# An antibody Fv against an HTH cro/C1-type domain-containing protein

The target was an HTH cro/C1-type domain-containing protein, or one domain of it: MKTKVKELRTEVKMTQQQLADLVYVSSRTIISIEKGQYSPSLMLAYRMAQVFGVTVEDLCCLKENKELEDRQYEDL

The starting binder was an antibody Fv, made of heavy and light variable domains: VH: EVQLVESGGGLVQPGRSLRLSCTASGFNFTEHFMDWVRQAPGKGLEWVAEIDNPDSEVHTEYAESVKGRFTISRDDSKSIVYLQMNSLRTEDTALYYCTRLLIEIENDREFAWLDVWGKGTTVTVSS VL: DIQMTQSPSSVSASVGDRVTITCRASQSISNNLNWYQQKPGKAPKLLIYKASTLQSGVPSRFSGSGSGTDFTLTISSLQPEDFASYFCQQIDRIPLTFGGGTKVEME

Structure prediction before any mutation:
Amino acid sequence: MKTKVKELRTEVKMTQQQLADLVYVSSRTIISIEKGQYSPSLMLAYRMAQVFGVTVEDLCCLKENKELEDRQYEDL
Amino acid sequence: EVQLVESGGGLVQPGRSLRLSCTASGFNFTEHFMDWVRQAPGKGLEWVAEIDNPDSEVHTEYAESVKGRFTISRDDSKSIVYLQMNSLRTEDTALYYCTRLLIEIENDREFAWLDVWGKGTTVTVSS
Amino acid sequence: DIQMTQSPSSVSASVGDRVTITCRASQSISNNLNWYQQKPGKAPKLLIYKASTLQSGVPSRFSGSGSGTDFTLTISSLQPEDFASYFCQQIDRIPLTFGGGTKVEME
Repeated sequence: MKTKVKELRTEVKMTQQQLADLVYVSSRTIISIEKGQYSPSLMLAYRMAQVFGVTVEDLCCLKENKELEDRQYEDL
Repeated sequence: EVQLVESGGGLVQPGRSLRLSCTASGFNFTEHFMDWVRQAPGKGLEWVAEIDNPDSEVHTEYAESVKGRFTISRDDSKSIVYLQMNSLRTEDTALYYCTRLLIEIENDREFAWLDVWGKGTTVTVSS
Repeated sequence: DIQMTQSPSSVSASVGDRVTITCRASQSISNNLNWYQQKPGKAPKLLIYKASTLQSGVPSRFSGSGSGTDFTLTISSLQPEDFASYFCQQIDRIPLTFGGGTKVEME
């Protein structure tokens, strides 16, 4: 899943560990989200969105991710 | 096939330096955390260091016993992990393994394990 | 740091025996515990992760149990290839720490 977590976090000069602490996960979880290897739960996405003052839809790029996923169904 | 091959071990005097190398093959190297684990002769296993992501926010972690003396690094273009070992002491004498860390996250909870190990390279620190 | 206390340090057993190895964490680690097997002159090999999940290719005679602080590795019927050392490892927090090991030897 594509997210804006890295971009928003680095814009405010926050470390991965600082974000992890604010949202009650490990720094490796933050790294995995930023690399697109893990999709956060809805509540984790909401907590991160609150840290950055954005919506979950913007943070998690939901429009773009939905379009990519929908292509799988169009091939049926 | 997934393989990790260590090199660069040897006999050195206390206070000197060595650089270990670990060449990875058979997997997408850039997507994985990599660790070093050591085993002193006739002793158990001791975690040494961990690295992921070689960009401007490289993740590195160190055991307290080596912090400030050892530096882990990686070259993703060559699929190599390095361990620079400075100010070596006799207690650093061990077989040094390169390992791959797998991470699984379920419901925001992290699990991890060292699923692939190299054969190790021997470091002996003796006067 | 989380200390891992493993017992016994060694056990003498015969082929066919049930062998039980325990591991205790100094603080709760939930189920963030792994088990490794190491034969003489060889690198460790992952057996079990997440306390009870068998790694691919590991025989079903191996099982893991426990959560929190107390964990057990069981070999239900020891085979000749199972004579080795066994290590637990916590992954709940840095630094990663291993138990002291248990050597399983032929009686």

Binder residues carry the prefix H: or L:, and unprefixed residues belong to the target. Numbering is sequential along each chain and follows no antibody scheme. All structures and outcomes here were computed, and none was measured experimentally.

The site centred on the target helix bearing Arg28, Ile31 and Lys35. In the starting model, H:Glu50 and H:Glu110 formed salt bridges with Arg28, while H:Phe33, H:Leu101 and H:Ile103 lay against it. In CDR-H2, H:Asp52 paired with Lys35 and H:Glu57 with Arg9. In CDR-H3, H:Asp108 met the target loop containing Tyr38 and Ser41. Each mutant was made from the best design so far, the incumbent, and compared with it.

## The acidic residues of CDR-H2 and CDR-H3

I'd call H:Asp52→Leu with H:Asp108→Glu a predicted loser for binding the target. H:Asp108 had hydrogen-bonded to Tyr38 and Ser41 and rested against Leu44. Glutamate kept the charge but lengthened the reach, while leucine removed the acid facing Lys35. The mutant could not be placed reliably on the target, so its contacts were unknown.

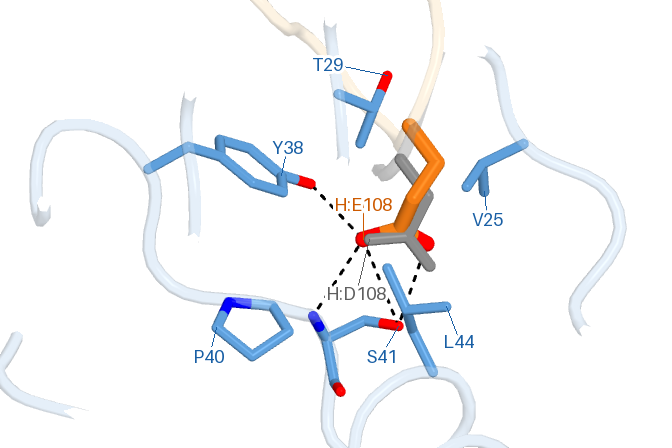
H:Asp108→Glu, with the old side chain gray, the new one orange, and target residues including Tyr38, Ser41 and Leu44 blue. The close-ups each come from a single predicted structure, whose polar contacts are dashed; some don't hold up in repeat predictions, and the text doesn't count them.

My read on H:Glu50→Asp, H:Asp52→Tyr and H:Glu57→Pro was a probable loss in predicted affinity. The shorter acid no longer held Arg28, tyrosine exchanged the Lys35 salt bridge for contact with Ile31, and proline gave up Arg9. H:Leu101 also came away from Arg28. The new aromatic contact apparently could not repay the lost charge pairing.

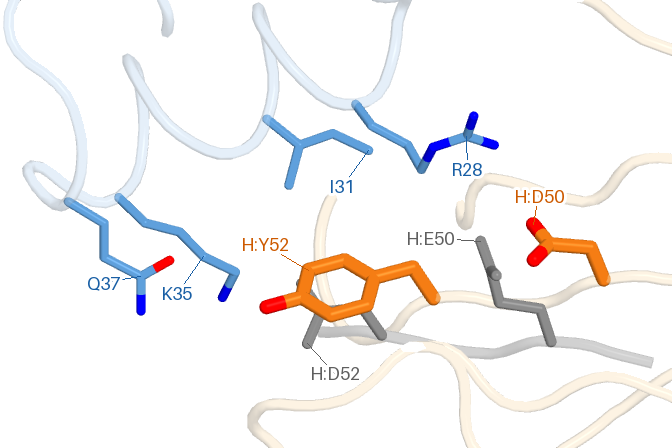
H:Asp52→Tyr and H:Glu50→Asp, with Arg28, Ile31 and Lys35.

Against the target, the form with H:Asp52→Gly and H:Asp108→Phe was predicted to perform far worse than the incumbent. No dependable binding arrangement emerged. Glycine offered Lys35 no charge, and a phenyl ring could not reproduce aspartate's side-chain hydrogen bonds to Tyr38 and Ser41, so either substitution could have hurt.

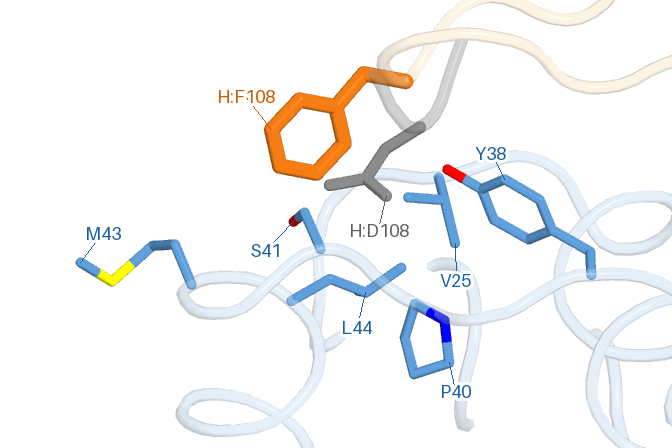
H:Asp108→Phe, with Tyr38, Ser41, Met43 and Leu44.

I'd call H:Phe33→Gln, H:Glu50→Gln and H:Asp108→Leu a heavy loser for predicted binding. The mutant gave up the ring lying against Arg28 and Ile31, an acid paired with Arg28, and the carboxylate facing Ser41. Its position on the target was again uncertain, and the blame could not be divided.

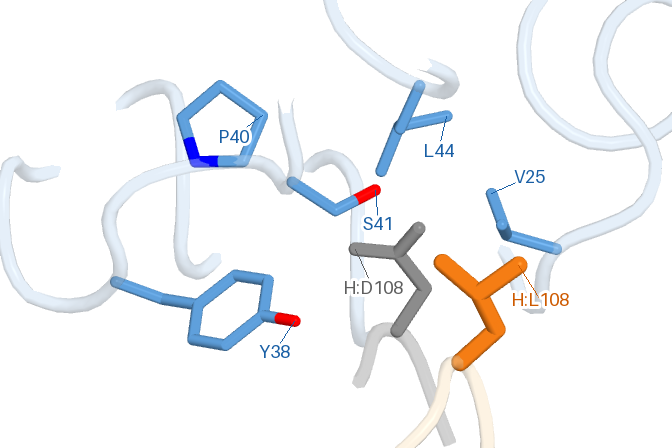
H:Asp108→Leu, with Tyr38, Pro40, Ser41 and Leu44.

My read on H:Asn53→His with H:Glu57→Val was a likely drop in modelled affinity. Histidine lay against Lys35 and hydrogen-bonded to it, where asparagine had made no lasting contact. Valine, however, lost the Arg9 salt bridge and replaced it with nothing, which may have outweighed the addition. The starting design remained the incumbent.

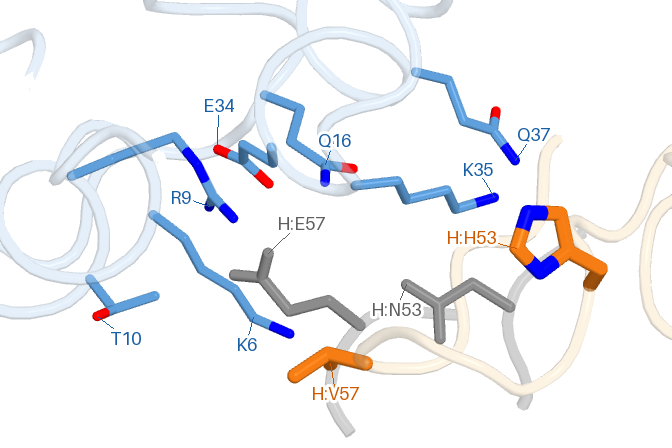
H:Asn53→His and H:Glu57→Val, with Arg9, Gln16 and Lys35.

## Around Arg28 and along its helix

The H:Glu110→Asp form was predicted to bind better than the incumbent, and replaced it. Aspartate kept the hydrogen bond to Ser26, along with the salt bridge and packing against Arg28. Elsewhere, H:Ser56 gained a hydrogen bond to Lys6, and the H:Asp108 backbone gained one to Thr29. Because this substitution came alone, the credit was its own. Making the same contacts with a shorter side chain may have let the loop settle closer.

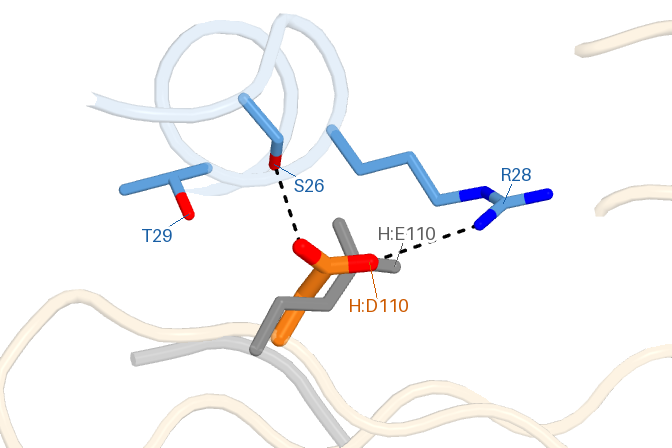
H:Glu110→Asp, with Ser26, Arg28 and Thr29.

I'd call H:Glu57→Asp, H:Ala112→Val and H:Leu114→Met a predicted winner, and all three were carried forward. Valine pressed against Arg28, which alanine had only grazed. H:Asp57 retained Arg9 and Gln16, while H:Met114, like the leucine, had no regular partner on the target. H:His59 shifted from Ile31 to Gln17, H:Asp52 lost its Lys35 salt bridge, and H:Asp110 lost its packing against Arg28. Better filling of the space beside the arginine was a plausible gain, though it was not isolated.

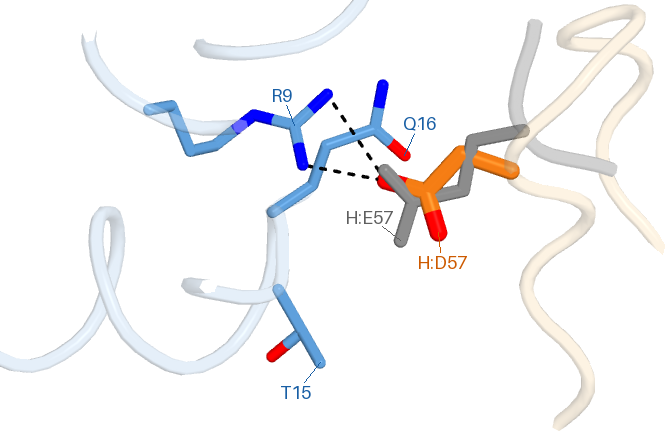
H:Glu57→Asp, with Arg9, Thr15 and Gln16.

My read on H:Ile105→Thr with H:Val112→Gln was a large loss in predicted affinity. Threonine still lay against Thr29 and Tyr38, and glutamine added a hydrogen bond to Arg28. But H:Asp110 now touched Arg28 without forming its salt bridge, while H:Asp52 left Ile31 and H:His59 left Gln17. A neutral amide may have displaced a more valuable charged partner of the arginine.

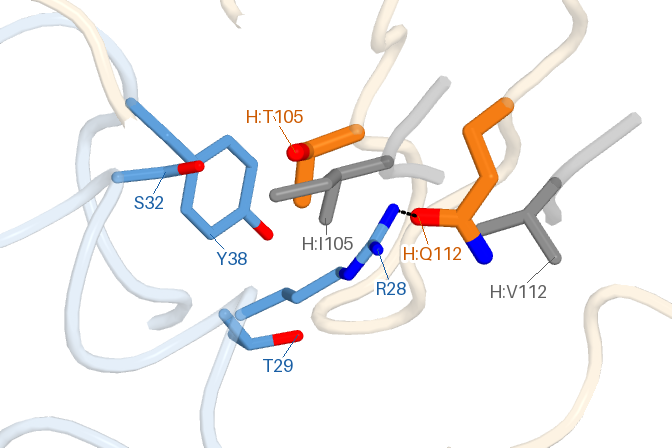
H:Ile105→Thr and H:Val112→Gln, with Arg28, Thr29 and Tyr38.

The form with H:Asp57→Thr, H:His59→Asn and H:Val112→Trp performed far worse than the incumbent in the predictions. Threonine lost the Arg9 salt bridge, and asparagine only brushed Gln16 and Ile31. Tryptophan stayed against Arg28, but H:Phe33 and H:Ile103 no longer did, suggesting that the large ring crowded them out. H:Asp52 also left Ile31, and a new hydrogen bond from H:Asp110 to Thr29 did not rescue the mutant.

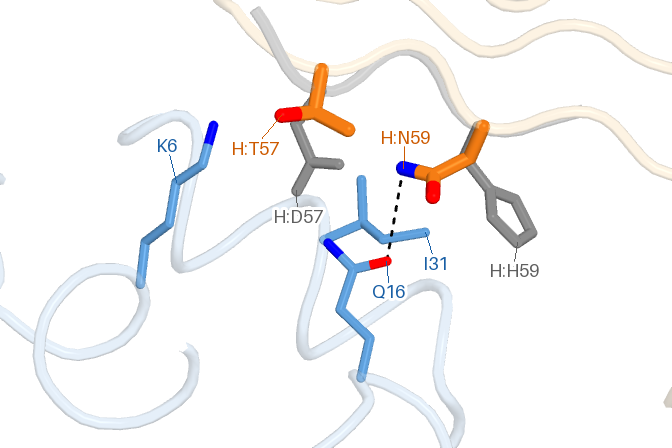
H:His59→Asn and H:Asp57→Thr, with Lys6, Gln16 and Ile31, the old binder being overlaid on the new pose.

I'd call H:Asp52→Ala with H:Ile103→Met a winner for predicted binding, and it became the incumbent. Alanine only skimmed Ile31, where aspartate had rested, and H:His59 returned from Gln17 to Ile31. Methionine kept isoleucine's contact with Arg28. These contacts did not clearly explain the gain. Removing an acid that had lost its salt bridge may have lowered the cost of shedding water, or flexible methionine may have fitted the arginine better.

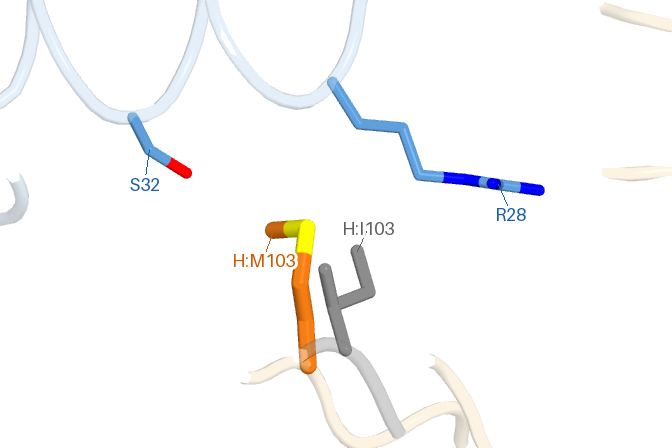
H:Ile103→Met, with Arg28 and Ser32.

## The Lys35 edge and the Arg28 centre

My read on H:Glu31→Asp, H:Asn53→Ile and L:Asp92→Gly was probably no real difference in computed affinity, so the incumbent stayed. Isoleucine kept asparagine's contact with Lys35 and also reached the target's Ile31. H:Asp31 just grazed Gln37, and L:Gly92 had no lasting contact. The H:Pro54 backbone gained a hydrogen bond to Lys35. H:Asp55 paired with Lys6 but also approached Glu34, whose like charge may have offset the gains.

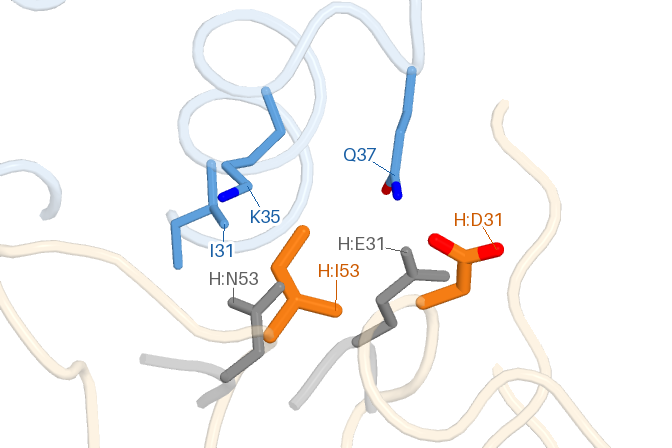
H:Asn53→Ile and H:Glu31→Asp, with the target's Ile31, Lys35 and Gln37.

Against the target, the form with H:Phe33→Leu, H:Arg109→Lys and H:Asp110→Asn was predicted to fall far below the incumbent. Asparagine hydrogen-bonded to Arg28 but could not form a salt bridge, and the bond to Ser26 disappeared. Leucine kept Arg28 but lost Ile31, while lysine gave up a faint contact with Thr29. The missing charge was a natural suspect, although the missing ring could also have mattered.

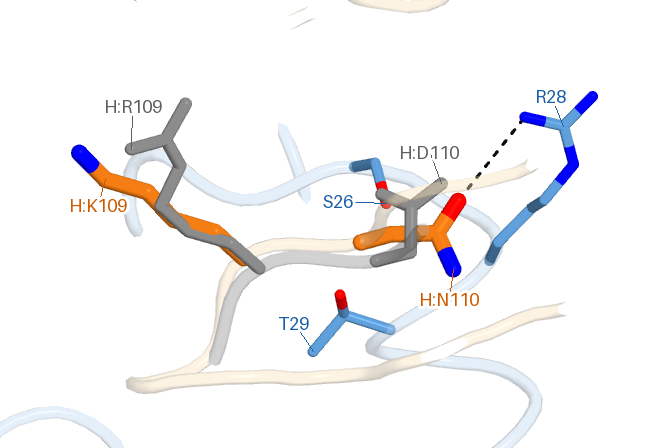
H:Asp110→Asn and H:Arg109→Lys, with Ser26, Arg28 and Thr29.

I'd call H:Glu50→Trp a loser for predicted binding, by a wide margin. Tryptophan lay against Arg28 where glutamate had formed a salt bridge. With no other substitution involved, this was the clearest sign that a bulky neutral contact could not stand in for the acid here.

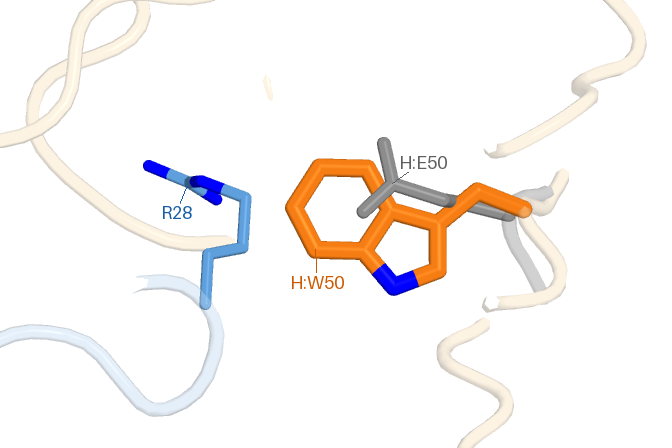
H:Glu50→Trp, with Arg28.

My read on H:Glu31→Asp, H:Asn53→Ile and H:Asp55→Gly was little change in expected affinity, and none was kept. Isoleucine again spanned Ile31 and Lys35, and H:Asp31 again brushed Gln37. Glycine lost the backbone hydrogen bond to Lys6 and the contact with Lys35 that H:Asp55 had made, so gains and losses may have cancelled.

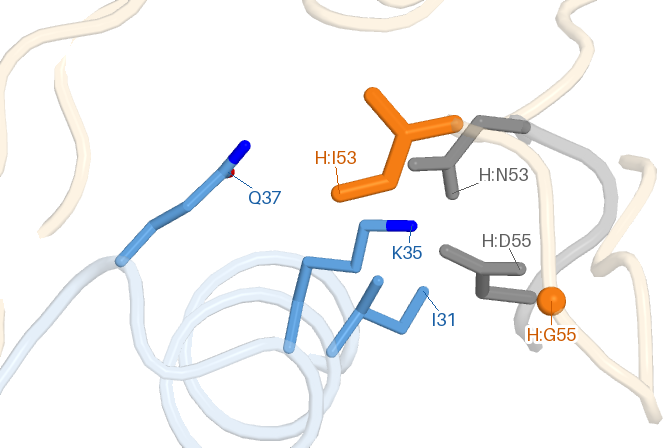
H:Asn53→Ile and H:Asp55→Gly, with Ile31, Lys35 and Gln37.

The form with H:Asp57→Glu, H:Asp110→Glu and H:Val112→Ala, all returns to starting residues, was predicted to bind far worse than the incumbent. H:Glu57 lay against Lys6 instead of pairing with Arg9, and alanine scarcely reached Arg28. H:Glu110 kept Ser26 and Arg28, but the backbone bond from H:Asp108 to Thr29 vanished, mirroring its earlier arrival with aspartate. H:His59 also lost a hydrogen bond to Ser27, although H:Asn53 gained one to Gln37. No charge had changed, which pointed to side-chain length and fit.

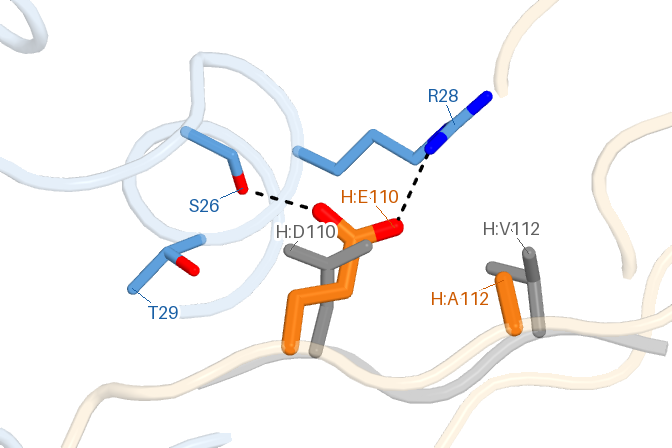
H:Asp110→Glu and H:Val112→Ala, with Ser26, Arg28 and Thr29.

I'd call H:Glu50→Tyr, H:Asp55→Gly and H:Asp110→Glu a severe loser for modelled binding. The complex was too uncertain for new contacts to be read. One acid serving Arg28 had become aromatic and the other had grown longer, both in line with earlier setbacks, and glycine removed a side chain that had touched Lys35.

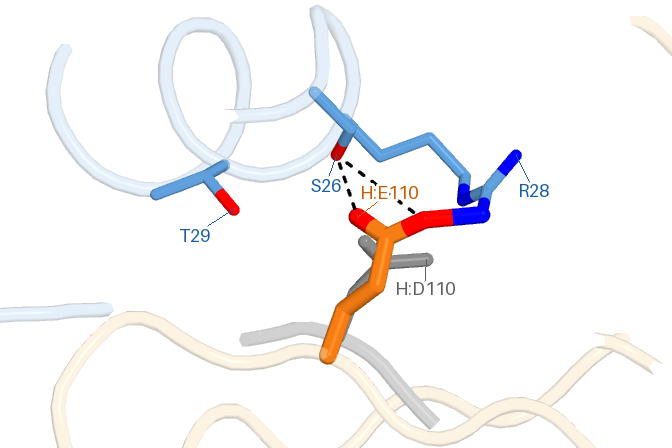
H:Asp110→Glu, with Ser26, Arg28 and Thr29.

## The CDR-H2 tip and the light chain

My read on H:Asn53→Ile, L:Asn31→Ser and L:Ile91→Thr was a probable gain in predicted affinity, and this mutant became the incumbent. H:Ile53 added contact with Ile31 to that with Lys35, and the H:Pro54 backbone bonded to Lys35. H:Asp55 paired with Lys6 while sitting near Glu34, and H:Asp57 lost its Arg9 salt bridge. L:Thr91 just reached Arg28, whereas L:Ser31 made no lasting contact. Since H:Ile53 had also appeared in two neutral mutants, the accompanying substitutions probably mattered, though the contacts did not show how.

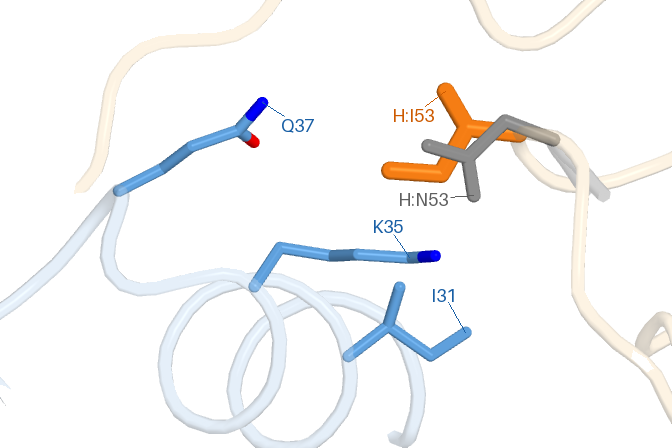
H:Asn53→Ile, with Ile31, Lys35 and Gln37.

Against the target, the H:Ser56→Trp form was predicted to perform on a par with the incumbent, and was not kept. Serine had only grazed Lys6, and the much larger tryptophan merely brushed Lys6 and Thr10. The position seemed to have room for bulk but little use for it.

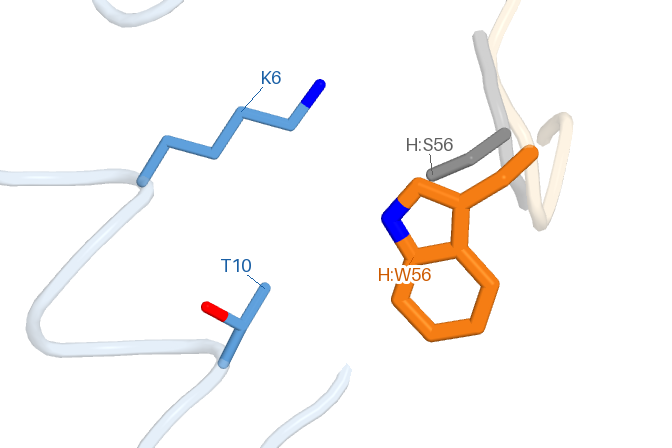
H:Ser56→Trp, with Lys6 and Thr10.

## The interface as a whole

The best design overall was this Fv: VH: EVQLVESGGGLVQPGRSLRLSCTASGFNFTEHFMDWVRQAPGKGLEWVAEIAIPDSDVHTEYAESVKGRFTISRDDSKSIVYLQMNSLRTEDTALYYCTRLLMEIENDRDFVWMDVWGKGTTVTVSS VL: DIQMTQSPSSVSASVGDRVTITCRASQSISSNLNWYQQKPGKAPKLLIYKASTLQSGVPSRFSGSGSGTDFTLTISSLQPEDFASYFCQQTDRIPLTFGGGTKVEME

It carried H:Asp52→Ala, H:Asn53→Ile, H:Glu57→Asp, H:Ile103→Met, H:Glu110→Asp, H:Ala112→Val, H:Leu114→Met, L:Asn31→Ser and L:Ile91→Thr. It was predicted to bind far better than the starting design, with a confidently modelled interface.

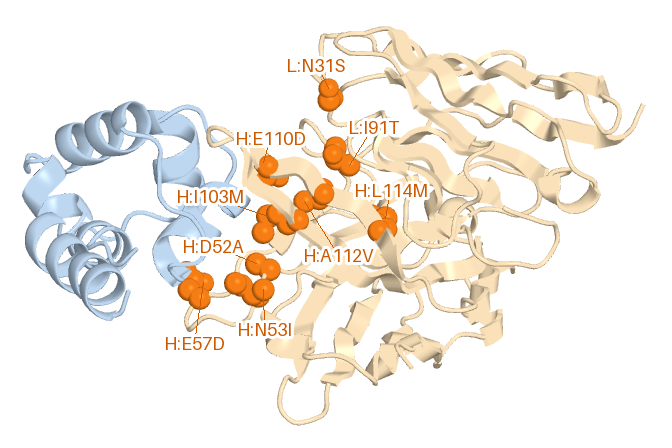
The whole final complex, with the target pale blue, the binder pale orange, and side chains that differ from the start as orange spheres.

Above all, the predictions favored surrounding Arg28 with acids of suitable length and moderately sized nonpolar groups, matching arginine's charged tip and hydrocarbon stem. H:Glu50 and H:Asp110 supplied the charge, and H:Phe33, H:Met103 and H:Val112 the packing. Of the retained substitutions, only H:Glu110→Asp was shown to help on its own.

At the Tyr38 and Ser41 loop, the predictions favored keeping the short, hydrogen-bonding H:Asp108, with nonpolar H:Ile105 against Tyr38, although replacements at both positions always came with other substitutions. Toward Ile31 and Lys35, the favored design had a small H:Ala52, a nonpolar H:Ile53, an acidic H:Asp55 facing Lys6, and H:His59 bonded to Ser27. The original salt bridges to Lys35 and Arg9 proved dispensable in the models.

The predictions argued against removing either acid from Arg28, shortening H:Glu50, lengthening H:Asp110, replacing H:Asp108, or putting a bulky or polar side chain in place of H:Val112.